Scientist: How does a nanobody grip a patch where greasy side chains lie among acidic ones? The target is a heavy-metal-associated domain-containing protein from Verrucomicrobiota.

Target: MMIEIEVYAPGLRAESRLLELRGQMDLIPQVRYKVDTHHELVYFELDEPTEVSMKDVMEVFTNIGLQPRLVGQVPEELV

Starting nanobody: QVQLQESGGGLVQAGGSLRLSCAASGNIDSFIAMGWYRQAPGKEREFVAAISRGGSTNYADSVKGRFTISRDNAKNTVYLQMNSLKPEDTAVYYCASPIPLYWGQGTQVTVSS

Colleague: It has to bury hydrophobic surface without stranding charges. Every structure and outcome here is computed, not measured. Numbering is sequential along each chain, not by an antibody scheme.

Scientist: The binder's I32, in CDR1, rests on target I28 and hydrogen-bonds to Q30 through its backbone. Should I expect I32Q to boost binding?

Colleague: No, expect a decline. Q32 only grazes Q30 and E51, losing both interactions. A polar amide probably suits the greasy I28 poorly.

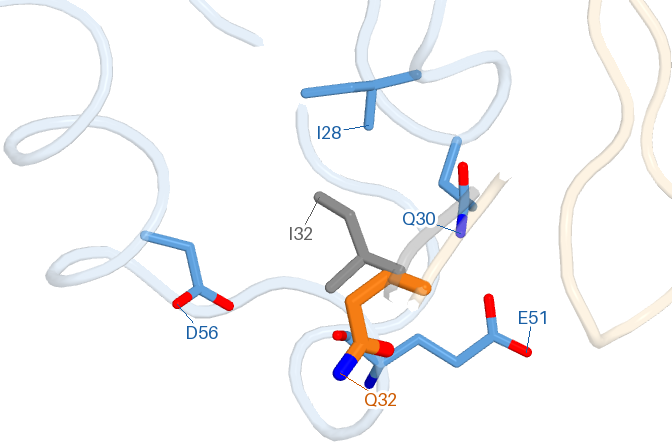
I32Q near target I28, Q30, E51 and D56, with the old side chain gray, the new orange and target residues blue. Each close-up shows one of several predicted models, with close polar atoms joined by dashes; only those that persist from model to model count as bonds in the text.

Scientist: In CDR2, G54's backbone bonds to target E51, and N58 touches P29. With G54W/N58P, would the binder hold on more firmly?

Colleague: No, far less firmly, the predictions say. No reliable complex emerges. Tryptophan's bulk or proline's rigidity could be responsible.

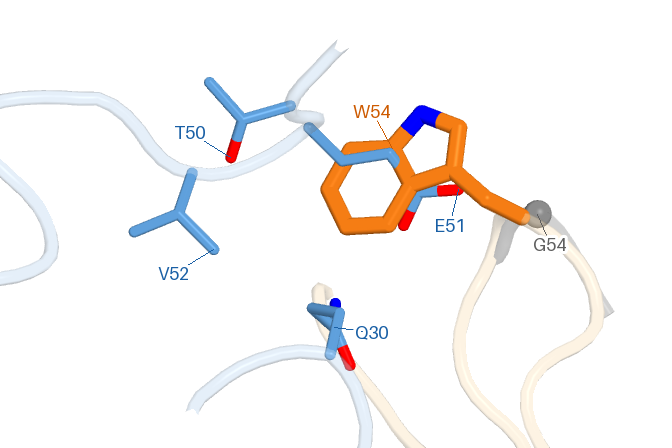
G54W overlaid on the earlier pose, near target Q30, T50, E51 and V52.

Scientist: A50, also in CDR2, sits against target L27 and P29. Does A50I reduce affinity?

Colleague: Yes, predicted affinity falls sharply, and the binder's placement becomes uncertain. The space probably fits a methyl group but nothing much larger.

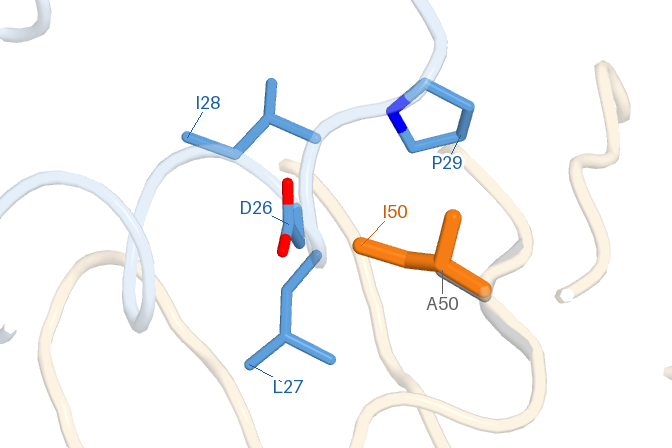
A50I overlaid on the earlier pose, near target D26, L27, I28 and P29.

Scientist: T57 in CDR2 brushes target P29; in CDR3, P98 covers L27 and I28, and P100 meets N63. Is binding preserved in T57I/P98H/P100G?

Colleague: No, predicted binding is greatly reduced, with no trustworthy arrangement. Losing the prolines may loosen CDR3, though no substitution is isolated.

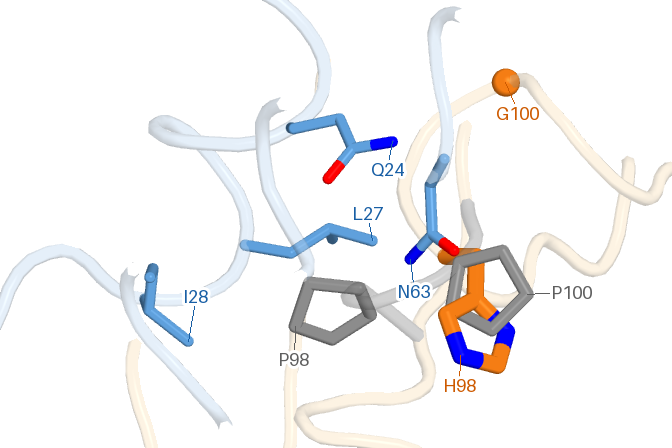
P98H and P100G near target Q24, L27, I28 and N63.

Scientist: A33 in CDR1 skims target L27 through Q30, and L101 in CDR3 skims Q24 and L27. Does A33G/L101N make a better binder?

Colleague: No, it's predicted to be about the same. N101 reaches N63, as does P98's backbone, while A96 loses L27 and I99 loses I28. Gains and losses may cancel, so the starting design stays.

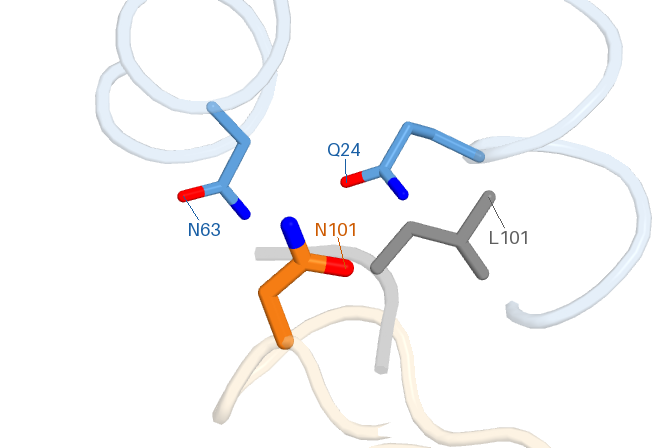
L101N near target Q24 and N63, with the old binder overlaid on the new pose.

Scientist: I99 in CDR3 touches target I28, D56, E59 and V60, its backbone bonding to Q24, and P100 meets N63. Should I expect a boost from I99H/P100F?

Colleague: No, expect a steep decline. The model finds no convincing fit, perhaps because aromatic rings crowd the target's helices.

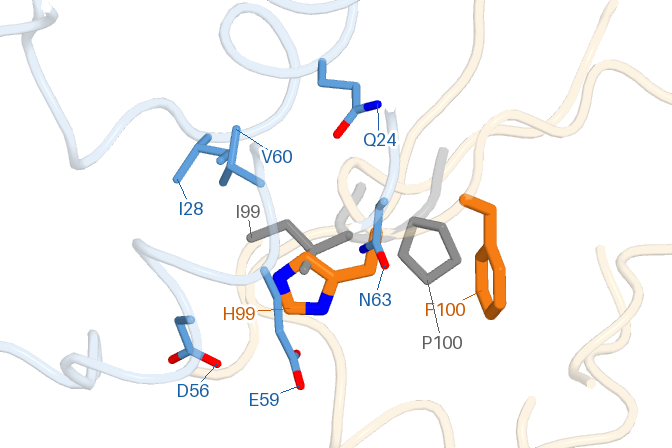
I99H and P100F near target Q24, I28, D56, E59, V60 and N63.

Scientist: In CDR2, S52 touches target P29, G54 bonds to E51, and S56 grazes P29. Would S52G/G54R/S56R hold on more firmly?

Colleague: Yes, more firmly in the model, making it the best design so far. R54 keeps the backbone bond and adds a salt bridge to E51, R56 lies against P29, and G52 makes only faint contact. Positive charge plausibly suits this acidic loop, but the substitutions share the credit.

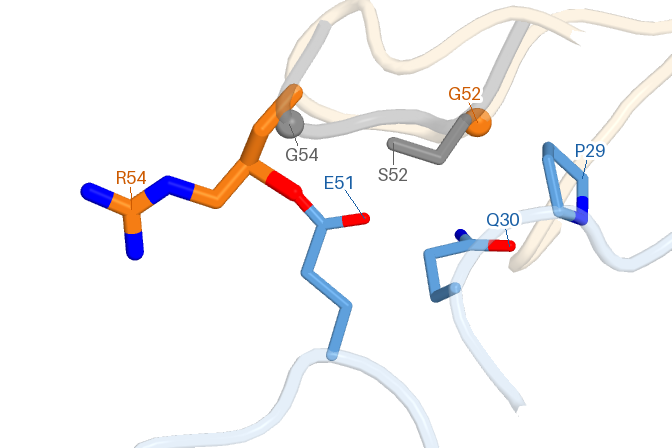
G54R and S52G near target P29, Q30 and E51.

Scientist: From there, G52 skims target P29, Q30 and E51, and I99 touches D56, E59 and V60. Does G52R/I99Y reduce affinity?

Colleague: Yes, severely, by prediction. No dependable complex forms. Both side chains grow, so either might crowd the interface.

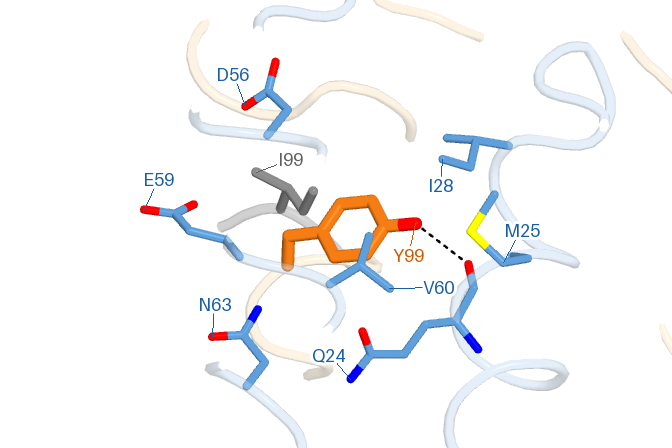
I99Y near target Q24, I28, D56, E59, V60 and N63.

Scientist: L101 now rests on target N63. Is binding preserved with L101Y?

Colleague: Yes, predicted binding is essentially preserved. Y101 keeps N63 and adds Q24, yet brings no clear benefit, suggesting a tolerant position. Leucine stays.

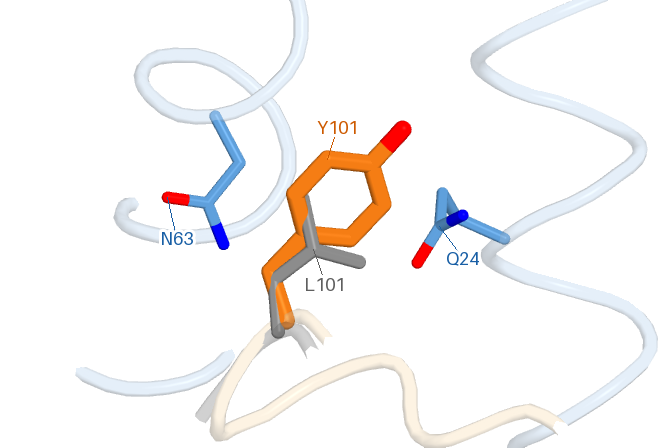
L101Y near target Q24 and N63.

Scientist: G35 in CDR1 grazes target L27, A50 presses against it, and G52 skims P29, Q30 and E51. Does G35K/A50R/G52L make a better binder?

Colleague: No, a far worse one is predicted, without a credible placement. Long, charged side chains probably find neither room nor partners beside L27, and L52 adds more bulk.

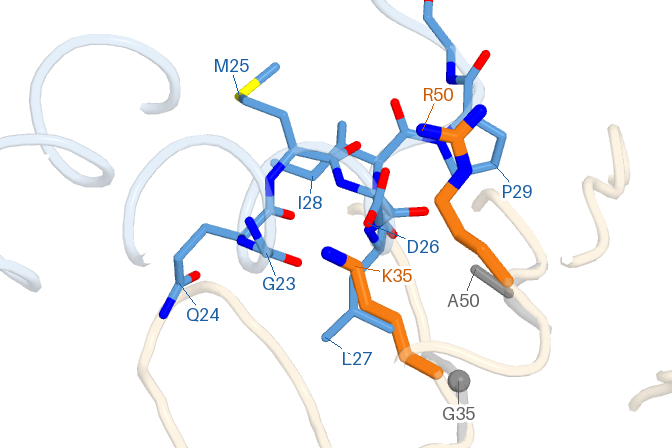
A50R and G35K overlaid on the earlier pose, near target G23 through Q30.

Scientist: I51 in CDR2 and G52 both brush target P29, while I99 meets D56, E59 and V60. Should I expect I51Y/G52W/I99V to boost binding?

Colleague: No, expect a large decline. The binder has no settled position. The new rings may overfill CDR2, but this design can't separate the substitutions.

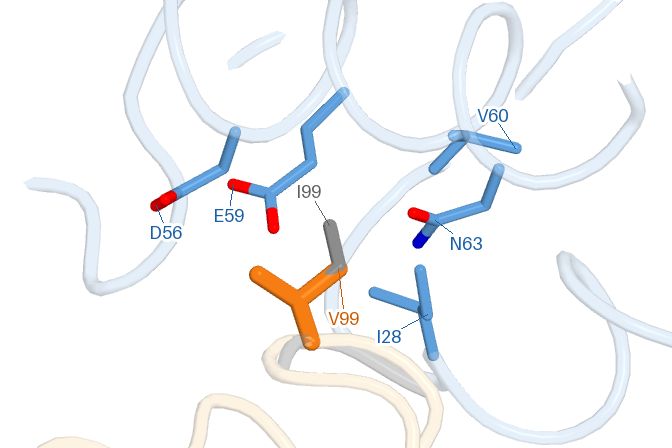
I99V overlaid on the earlier pose, near target I28, D56, E59, V60 and N63.

Scientist: I32 now touches target I28 and V52, its backbone still bonding to Q30. Would I32F hold on more firmly?

Colleague: No, the modelled hold is weaker. F32 keeps I28 and Q30 but loses V52, and hydrogen bonds from binder R53 to E51's backbone and from P98 to N63 disappear. Shape seems to matter here alongside greasiness.

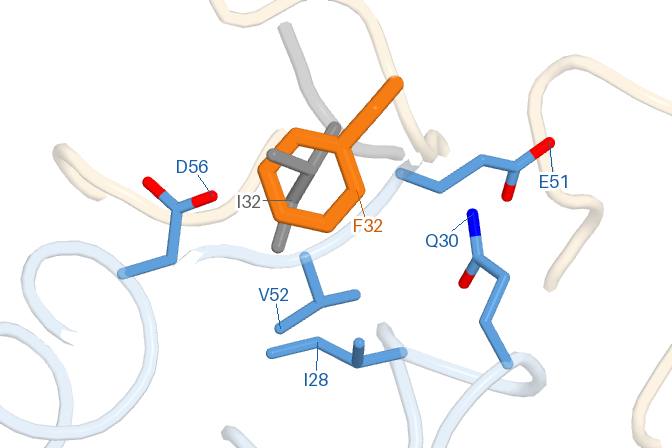
I32F near target I28, Q30, E51, V52 and D56.

Scientist: G35 grazes target L27, and R53 in CDR2 hydrogen-bonds with E51. Does G35N/R53N reduce affinity?

Colleague: Yes, predicted affinity drops steeply, and the complex is left uncertain. N35 might crowd L27, or N53 might fall short of E51.

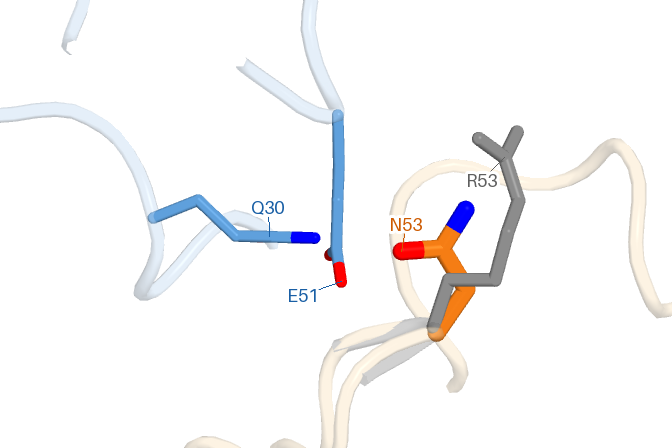
R53N overlaid on the earlier pose, near target Q30 and E51.

Scientist: I99 still lies against target D56, E59 and V60. Is binding preserved with I99V alone?

Colleague: Preserved and improved, according to the prediction, so this becomes the best design so far. V99 keeps D56 and E59 but loses V60, which doesn't explain the gain; perhaps the shorter side chain seats more easily. It does suggest that I51Y/G52W caused the earlier collapse.

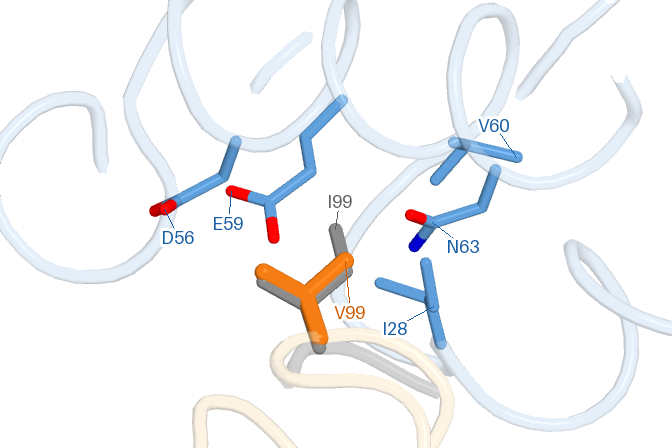
I99V near target I28, D56, E59, V60 and N63.

Scientist: S30 in CDR1 has no lasting target contact, and L101 touches N63. Does adding S30N/L101Y make a better binder?

Colleague: No, it's no different in the model. N30 makes no lasting contact either, and Y101 again adds Q24 without evident benefit. Neither is kept.

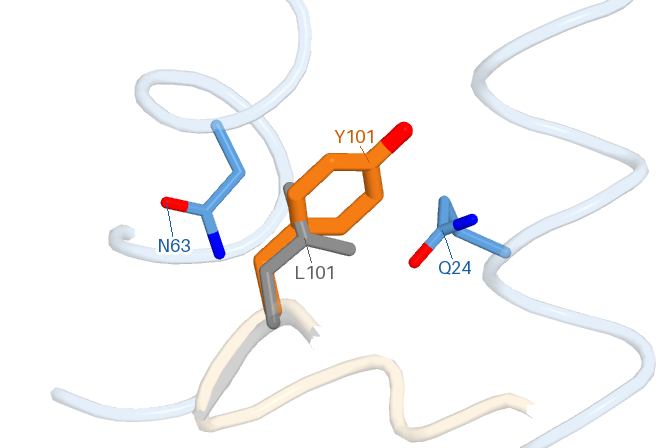
L101Y near target Q24 and N63.

Scientist: In CDR1, D29 has no consistent target contact, and A33 skims L27 through Q30. Should I expect D29L/A33S to boost binding?

Colleague: Yes, a boost is likely, and both are kept. S33 hydrogen-bonds to L27's backbone, while L29 still lacks a steady partner. That bond may explain the gain, but so might removing a negative charge from the binder of an acidic target.

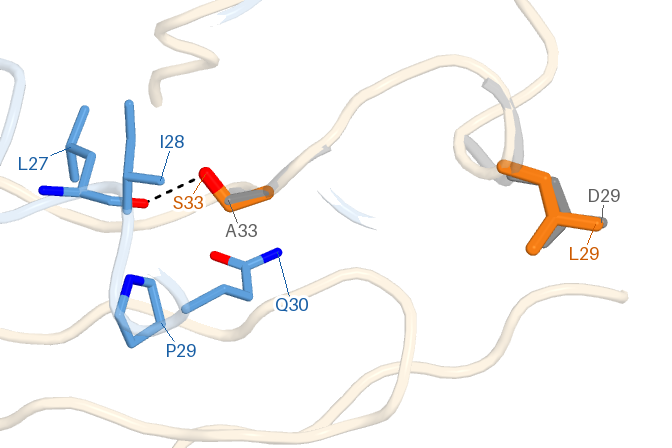
A33S and D29L, with target L27, I28, P29 and Q30.

Scientist: Which design is best overall?

Colleague: That last one, predicted to bind far better than the start, with a confidently modelled interface. It carries D29L/A33S/S52G/G54R/S56R/I99V.

Final nanobody: QVQLQESGGGLVQAGGSLRLSCAASGNILSFISMGWYRQAPGKEREFVAAIGRRGRTNYADSVKGRFTISRDNAKNTVYLQMNSLKPEDTAVYYCASPVPLYWGQGTQVTVSS

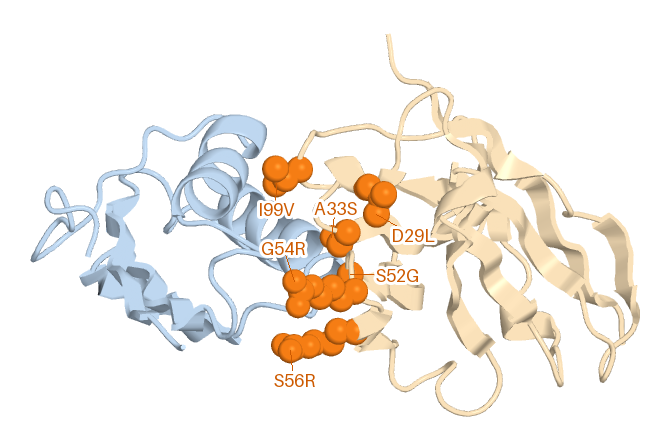
The final complex, with the target pale blue, the binder pale orange and changed side chains as orange spheres.

Scientist: So what does this target want?

Colleague: The predictions favor a snug hydrophobic cover over target L27 and I28, from binder I32, A50, P98 and framework Y37 and F47. Around it, binder S33, Y37, R53 and N58 hydrogen-bond to the target's backbone. They favor arginines at binder positions 54 and 56, which finally form salt bridges with target E48 and D47, and a compact valine at 99 against D56 and E59. Position 101 is forgiving.

Avoid glutamine or phenylalanine at 32 and extra bulk at 50. Larger residues at 35 and 52, rings at 99 and loss of the CDR3 prolines also look unfavorable, though that evidence comes only from combined substitutions.